# An antibody Fv against a YgiT-type zinc finger protein

The starting design was an antibody Fv that sat along a helix of its target, a bacterial YgiT-type zinc finger domain-containing protein. All structures and binding effects described here were computed, not measured.

Target sequence: MKPTDPASCPLCGGRQESGTTTFTAELGFGVVVIRNVPARICQQCGEAWIDDAVAEALERRVNDARVQRQQVAVFAM

Starting design: VH: EVQLQESGAELMKPGASVKISCKATGYTEEYFNMEWIKQRPGHSLEWIGEILTAFGEIYYNEKVKGKVTFTADASSNTAYMQLSSLTSEDSAVYYCARLERRHGYWGQGTTLTVSS VL: DIELTQSPATLSVTPGDSVSLSCRASQSISNNLHWYQQKSHESPRLLIKYADQLMSGIPSRFSGSGSGTDFTLSINSVETEDFGVYFCQQKSISSGTFGGGTKLDIK

Here is the predicted structure of the unmutated complex.
Amino acid sequence: MKPTDPASCPLCGGRQESGTTTFTAELGFGVVVIRNVPARICQQCGEAWIDDAVAEALERRVNDARVQRQQVAVFAM
Amino acid sequence: EVQLQESGAELMKPGASVKISCKATGYTEEYFNMEWIKQRPGHSLEWIGEILTAFGEIYYNEKVKGKVTFTADASSNTAYMQLSSLTSEDSAVYYCARLERRHGYWGQGTTLTVSS
Amino acid sequence: DIELTQSPATLSVTPGDSVSLSCRASQSISNNLHWYQQKSHESPRLLIKYADQLMSGIPSRFSGSGSGTDFTLSINSVETEDFGVYFCQQKSISSGTFGGGTKLDIK
């Protein structure tokens, strides 16, 4: 059995369910907020776990805001 | 281990269309990204674009708008790139790539030859 | 559009040498610069993301630095497997500009 069962939280072993989370990134000169990020939410500890593909897309949005020096950027997925 | 397998080499005539596939195996996450990169002989790499299945988002290099169409089949973990109205400028090796935060996975390349 | 100028075009070295490869952007791109290696007859390999973030599995002799317009890829003590072409890339929502490459050759 693969250790990557999506129902098991890597931190505490609790059950995970699909949900969303809010991601924020501090730029120093500004802030980026991205709402409705797809995630697996641990029902025991509350930790949100994000696929690498989702994390890459978040990084891309943050870096575009950084290059344009946006003071406040809010996105929703 | 994630592995990317591209469809085989293609010999095409000008004006035709071709669809190159990239199948991911060993992948267990719900969402995936796929990037496409072109390399003509004697030229640098060219980023064609990417598809992000989590967001239903597709990004194309501005220079290829209207030439290229990306699609994906999540059930088979396969991404596709279609090139239309082929010209000799489209002759190149086309790579699919899955570039994650810490790991990069690459297809073997698909050679496309467009000749009259 | 952003242009990336890589220098030198070719760099000839002996294994064991330490080298630095330059990539200069026509305007500030913050840290949005990525480094690739391509050996003959192989697919490209991503070495470094966002100027200085080394990818997993890439030897620690590779490092990146820079911000704004001037970026450097450093190889400490070049090994025979390191010879090949190195590309820098800036990628945005609608563009993915690569530099012209630096060929690292055996002296």
């Amino acid at each position: 059995m693969k250790p990557t069962d999506p129902a098991s939280c890597p931190l505490c072993g609790g059950r995970q369910e699909s949900g969303t989370t809010t991601f924020t990134a501090e730029l120093g000169f500004g802030v980026v907020v991205i709402r409705n990020v797809p995630a697996r939410i641990c029902q025991q500890c509350g930790e949100a776990w994000i696929d690498d593909a989702v994390a890459e897309a978040l990084e891309r949005r943050v870096n575009d805001a950084r290059v344009q020096r946006q003071q406040v950027a809010v996105f929703a997925m | 281990e994630v592995q990317l397998q591209e469809s085989g080499a293609e010999l095409m005539k000008p004006g035709a269309s071709v669809k190159i596939s990239c199948k991911a195996t060993g992948y267990t996450e719900e969402y995936f990204n796929m990037e496409w990169i072109k390399q003509r002989p004697g030229h640098s790499l060219e980023w064609i674009g990417e598809i992000l299945t989590a967001f239903g988002e597709i990004y194309y290099n501005e220079k290829v708008k209207g030439k290229v169409t990306f699609t994906a089949d999540a059930s088979s973990n396969t991404a596709y790139m279609q090139l239309s109205s082929l010209t000799s400028e489209d002759s190149a090796v086309y790579y699919c790539a899955r570039l994650e935060r810490r790991h990069g996975y690459w297809g073997q390349g698909t050679t496309l030859t467009v000749s009259s | 559009d952003i242009e990336l100028t890589q220098s030198p075009a070719t760099l000839s070295v002996t294994p064991g040498d330490s080298v630095s490869l330059s990539c200069r952007a026509s305007q500030s791109i913050s840290n949005n610069l990525h480094w690739y290696q391509q050996k003959s007859h192989e697919s490209p390999r991503l070495l470094i993301k966002y100027a200085d973030q080394l990818m997993s599995g890439i030897p620690s002799r590779f490092s990146g630095s820079g911000s704004g317009t001037d970026f450097t890829l450093s190889i400490n003590s070049v090994e025979t497997e390191d010879f090949g072409v190195y590309f820098c890339q800036q990628k945005s929502i609608s563009s993915g500009t690569f530099g012209g490459g630096t060929k690292l050759d055996i002296k």

Numbering runs sequentially along each chain. Antibody residues are labelled heavy or light; all others belong to the target.

Heavy CDR1 met Asp51, Asp52 and Ala53 at the start of the helix, while heavy Phe55 rested on Val54, Ala57 and Met77. Farther along, heavy Glu50 and heavy Glu57 formed salt bridges with Arg60 and Arg61, respectively. Heavy Arg101 paired with Glu59, and the light chain reached Asn63 and Asp64.

## The helix around Arg60 and Asp64

Step 1 changed light Ile93 to Asn. The isoleucine lay against Asp64, and its backbone hydrogen-bonded to Arg60. The variant ranked about level with the start and was dropped. Asparagine bonded to Arg60 but gave up the packing, possibly an even trade.

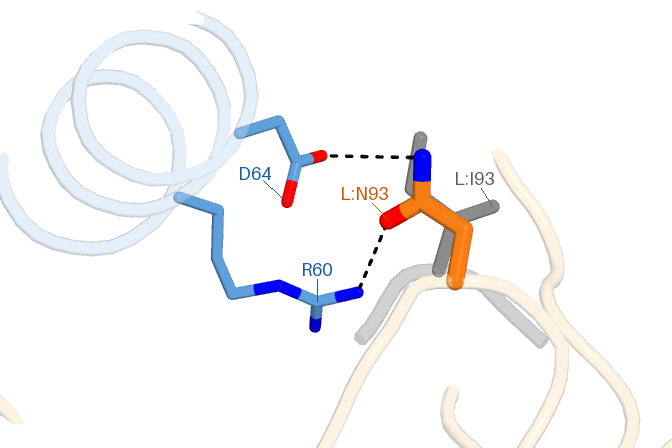
Light Ile93 to Asn near Arg60 and Asp64, with the old side chain gray, the new one orange and target residues blue. In every panel, a dashed line is a polar contact in that particular model; the description keeps to bonds found in a majority of the models.

In step 2, light Asn32, which grazed Val67, became Val. The ranking hardly moved, so asparagine stayed. The variant could not be placed reliably enough to interpret its contacts.

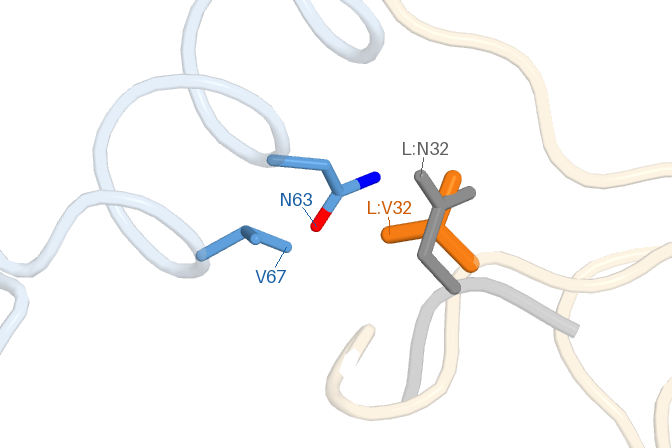
Light Asn32 to Val, with target Asn63 and Val67.

Step 3 combined heavy Leu52 to Ile, heavy Tyr59 to Arg and light Tyr50 to Trp. The originals respectively brushed Ala57, hydrogen-bonded to Arg61 and leaned on Asn63. The set was computed to be neutral and was discarded. Isoleucine packed against Ala57, and tryptophan against Asn63. Arginine paired with Asp64 but approached the positive Arg60 and Arg61, while heavy Arg101 lost its Glu59 bridge. Gains and losses may have cancelled.

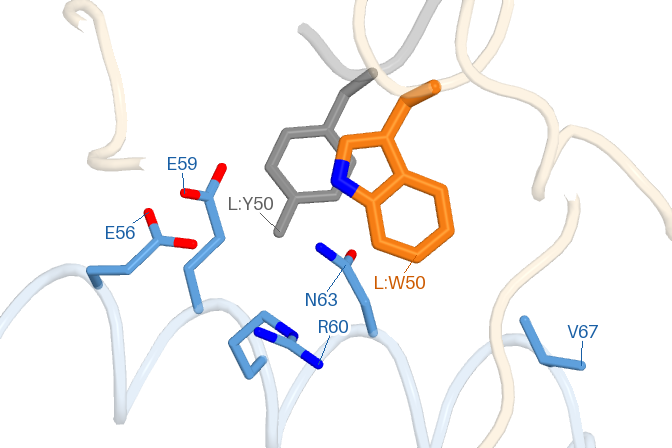
Light Tyr50 to Trp among target Glu56, Glu59, Arg60, Asn63 and Val67.

Heavy Tyr59 to Phe, in step 4, removed the hydroxyl from a residue bonded to Arg61. It ranked much the same and was not kept. Phenylalanine only skimmed Arg61, suggesting that the bond contributed little.

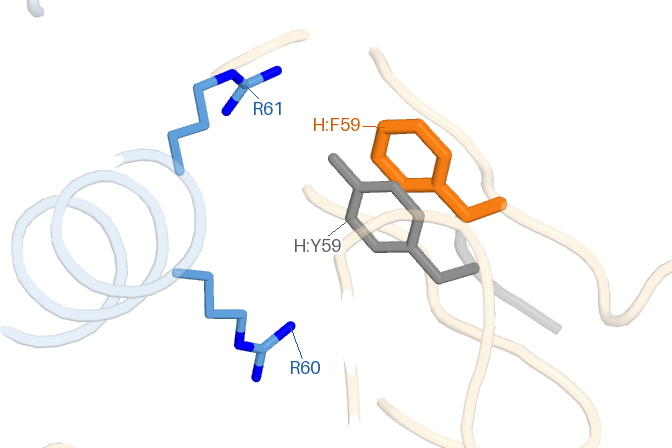
Heavy Tyr59 to Phe beside target Arg60 and Arg61.

Step 5 switched light Ile93, the contact for Arg60 and Asp64, to Lys. With no appreciable change in rank, the start remained the working design. Despite its complementary charge, lysine scarcely reached Asp64.

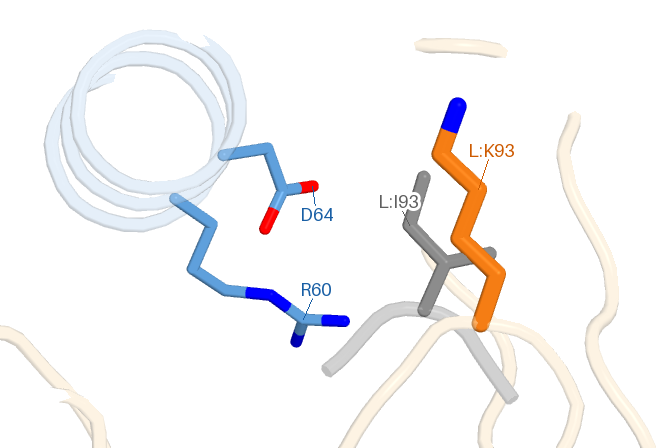
Light Ile93 to Lys, with target Arg60 and Asp64.

## Heavy CDR3 and the light-chain rim

Step 6 shortened heavy Glu100 to Asp. The glutamate had pressed against Asp52, another acid. This substitution was computed to be favorable and entered the working design. Aspartate kept the same uneasy contact, but light Asn32 now packed and hydrogen-bonded with Asn63, and light Tyr50 bonded to Glu56. The shorter side chain may have let the Fv settle differently.

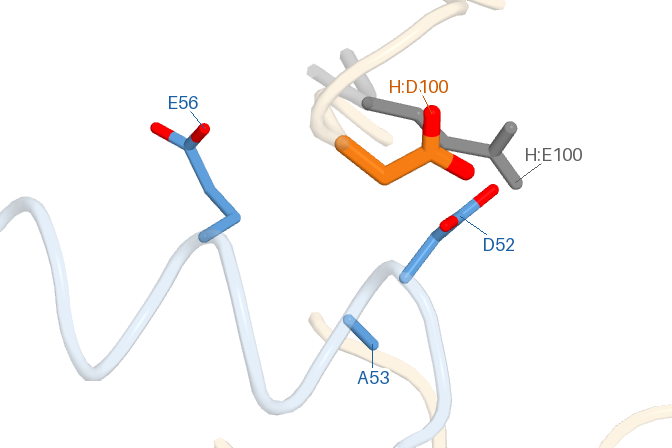
Heavy Glu100 to Asp near target Asp52, Ala53 and Glu56.

Light Ser30, in glancing contact with Arg66 and Val67, became Asp in step 7. The result ranked no differently and was set aside. Aspartate packed against both residues without forming a salt bridge, while heavy Asp100 lost its packing with Asp52.

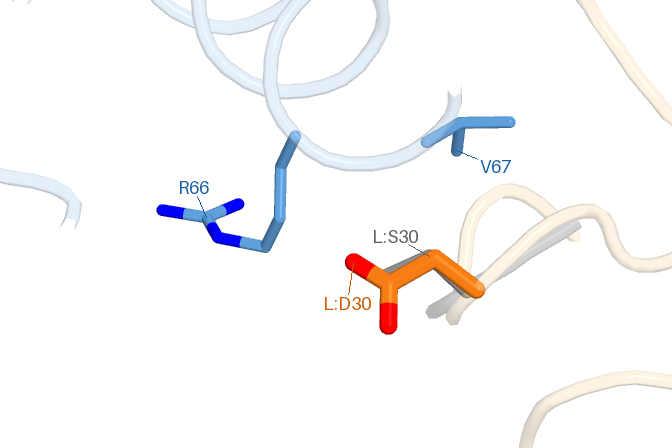
Light Ser30 to Asp beside target Arg66 and Val67.

Step 8 made three substitutions: heavy Asp100 to Glu beside Asp52, light Asn31 to Lys at the fringe of Asn63, and light Ile93 to Leu against Asp64. The combination ranked worse and was rejected. Glutamate stayed near Asp52, lysine found no stable partner, and leucine packed against Asp64 without isoleucine's backbone bond to it. Both hydrogen bonds gained in step 6 disappeared, which may explain the decline.

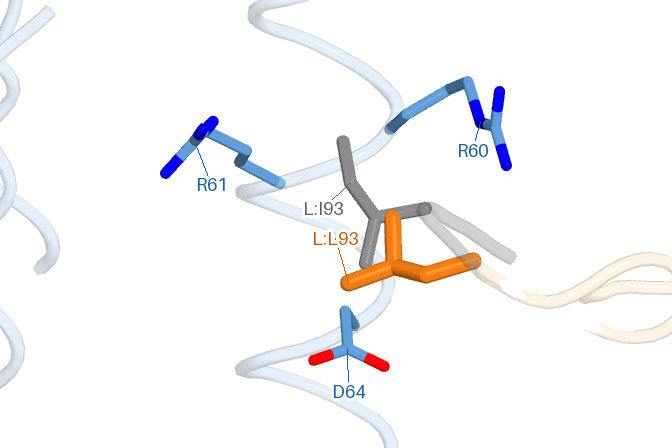
Light Ile93 to Leu, with target Arg60, Arg61 and Asp64.

## The patch at Pro38 and Val54

Step 9 trimmed heavy Ala54, which just brushed Pro38 and Val54, to Gly. It ranked far better and was carried forward. Glycine touched those residues just as faintly, so local contacts did not explain the gain. Elsewhere, heavy Arg101 met Glu56 and light Ser92 bonded to Arg60, while light Asn32 released Asn63 and light Lys49 lost its Glu56 bridge. Glycine's backbone freedom may have suited the loop.

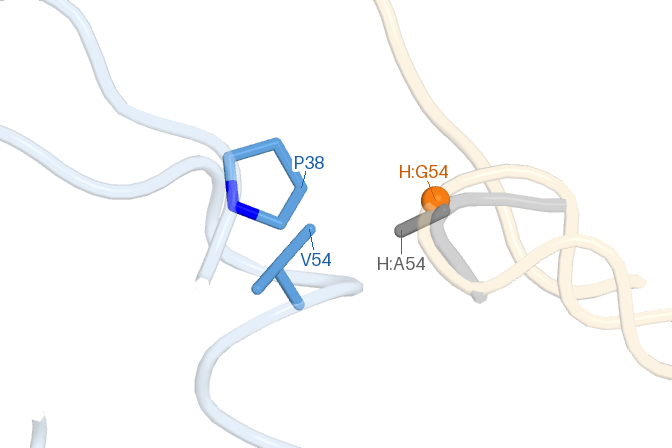
Heavy Ala54 to Gly next to target Pro38 and Val54.

In step 10, heavy Tyr31 became Ser. Its ring had covered Pro38 and Val54, and its backbone bonded to Asp51. The computed effect was neutral, and tyrosine stayed. Serine kept the backbone bond and added a side-chain bond to Asp51, perhaps offsetting the lost packing.

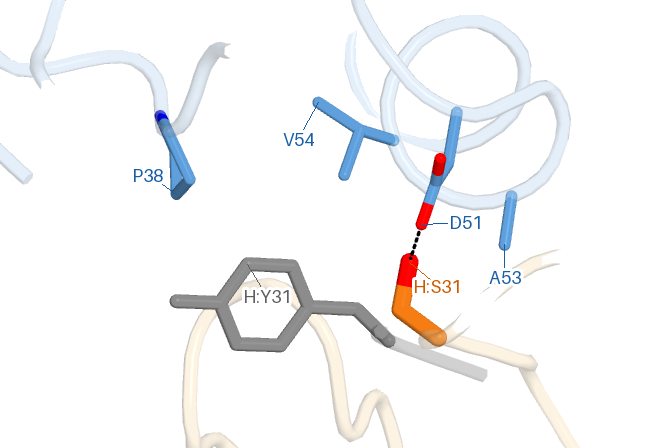
Heavy Tyr31 to Ser among target Pro38, Asp51, Ala53 and Val54.

## The charges along the helix

Step 11 changed heavy Asp100 to Glu, light Ser30 to Asp and light Ile93 to Val. The aspartate had touched Asp52, and the serine had bonded to Asn63. The isoleucine had rested on Ala57 and Arg61, with a backbone bond to Asp64. The trio was computed to be strongly unfavorable and was dropped. Glutamate remained near Asp52, the new aspartate met Arg66, and valine contacted only Asp64. Heavy Arg101 also lost its Glu59 bridge, so several losses may have added up.

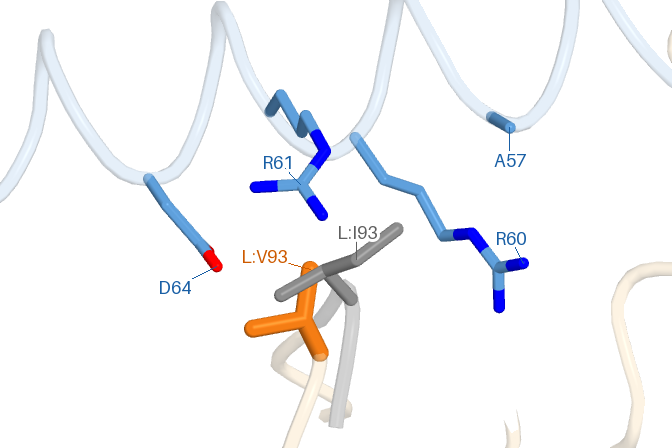
Light Ile93 to Val, with target Ala57, Arg60, Arg61 and Asp64.

Step 12 tried heavy Gly54 to Ala, light Ser30 to Tyr and light Lys91 to Arg. These positions had respectively skimmed Pro38 and Val54, bonded to Asn63, and lain against Arg60. The variant ranked worse and was not adopted. Alanine made little contact, tyrosine met Arg66, and arginine added a salt bridge to Glu56. Heavy Phe55 lost contact with Leu58. Given step 9, alanine was a plausible culprit.

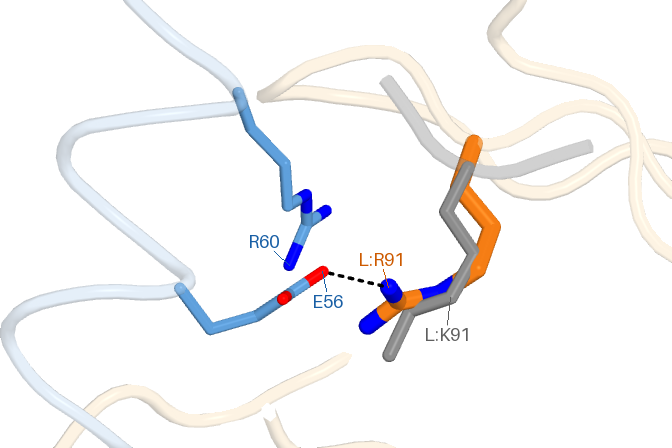
Light Lys91 to Arg near target Glu56 and Arg60.

Step 13 tested heavy Asp100 to Glu alone, at its contact with Asp52. This was computed to be unfavorable, so aspartate remained. Glutamate stayed close to the like charge without packing there; light Ser92 lost its Arg60 bond and light Ile93 left Ala57. As in step 6, side-chain length seemed to affect how the light chain sat.

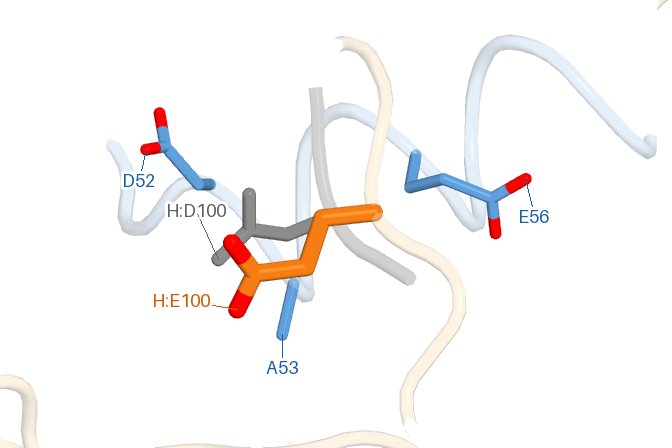
Heavy Asp100 to Glu, with target Asp52, Ala53 and Glu56.

Step 14 joined heavy Arg102 to Lys, light Asn31 to Lys and light Lys91 to Arg. Beforehand, these residues had respectively paired with Asp52, grazed Asn63 and pressed against Arg60. The set ranked better, and all three entered the working design. Neither new lysine held a lasting contact, but light Arg91 bridged to Glu56 while staying against Arg60. Heavy Arg101 lost its Glu59 bridge and gained a backbone bond to Asp52, and light Asn32 regained Asn63. Arginine's longer reach may have helped, though it was never tested alone.

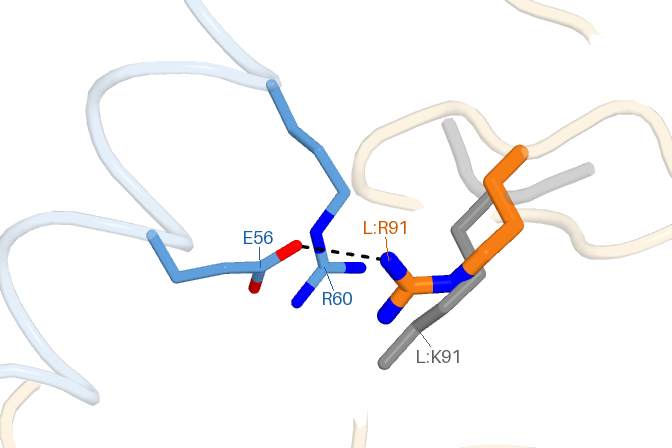
Light Lys91 to Arg beside target Glu56 and Arg60.

## The heavy loops near the start of the helix

In step 15, heavy Gly54, still barely reaching Pro38 and Val54, became Phe. It ranked far worse, and glycine was retained. The ring packed against Ala53, Val54 and Ala57, but heavy Asn33 lost its hydrogen bond and packing with Ala53. The added bulk probably displaced a more useful contact.

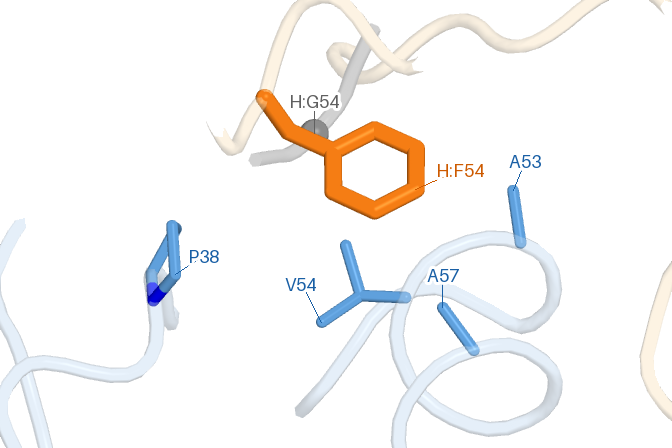
Heavy Gly54 to Phe among target Pro38, Ala53, Val54 and Ala57.

Step 16 changed heavy Gly104, which had no persistent target contact, to Asn. The ranking was essentially unchanged, as was the working design. Asparagine also found no partner, and light Asn32 lost its bond to Asn63 at no evident cost.

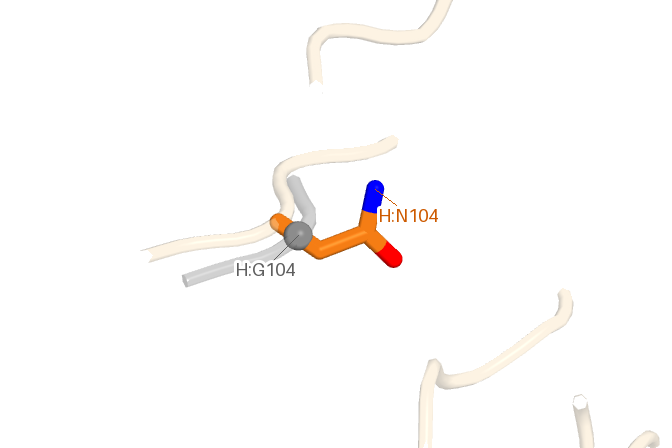
Heavy Gly104 to Asn, with no target residue close enough to show.

Step 17 changed heavy Asn33 to Val. The asparagine had packed against Ala53 and hydrogen-bonded to its backbone. The substitution was computed to be highly unfavorable and was rejected. No reliable pose emerged, so the cause was uncertain, although valine's side chain cannot make that bond.

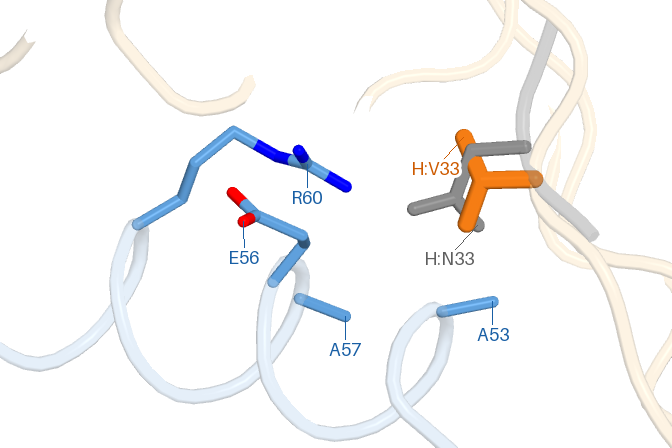
Heavy Asn33 to Val, with target Ala53, Glu56, Ala57 and Arg60.

## The whole interface

The best design came from step 14 and ranked far better than the start, with a confidently predicted interface. It carried heavy Ala54 to Gly, heavy Glu100 to Asp, heavy Arg102 to Lys, light Asn31 to Lys and light Lys91 to Arg.

Final design: VH: EVQLQESGAELMKPGASVKISCKATGYTEEYFNMEWIKQRPGHSLEWIGEILTGFGEIYYNEKVKGKVTFTADASSNTAYMQLSSLTSEDSAVYYCARLDRKHGYWGQGTTLTVSS VL: DIELTQSPATLSVTPGDSVSLSCRASQSISKNLHWYQQKSHESPRLLIKYADQLMSGIPSRFSGSGSGTDFTLSINSVETEDFGVYFCQQRSISSGTFGGGTKLDIK

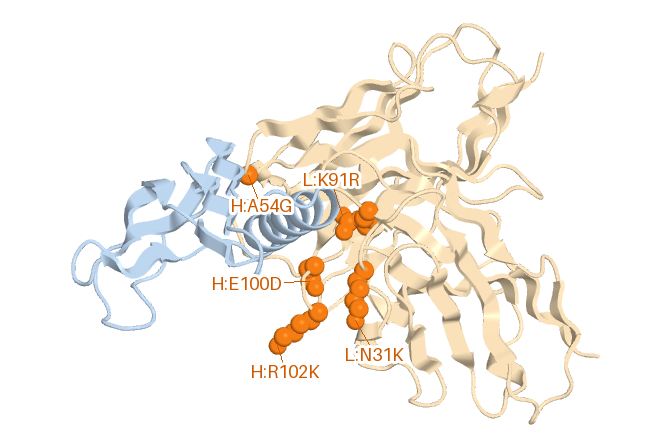
The final complex, with the target pale blue, the binder pale orange and side chains that differ from the start as orange spheres.

The predictions favored a binder that hydrogen-bonded to the start of the helix, notably through heavy Asn33 to Ala53, and matched the charges along it. Heavy Glu50 and heavy Glu57 paired with Arg60 and Arg61, heavy Arg101 with Asp52, and light Arg91 with Glu56. Aromatic heavy Phe55 covered the hydrophobic patch of Val37, Pro38, Val54, Ala57, Leu58 and Met77. These charged and aromatic contacts were modelled but not individually tested.

The clearest computed preferences were for small residues: glycine at heavy 54, and aspartate over glutamate at heavy 100. Single substitutions at heavy 31, 59 and 104 and light 30, 32 and 93 made little difference. The predictions argued against adding bulk at heavy 54, lengthening the acid beside Asp52, or exchanging the amide of heavy Asn33 for nonpolar valine.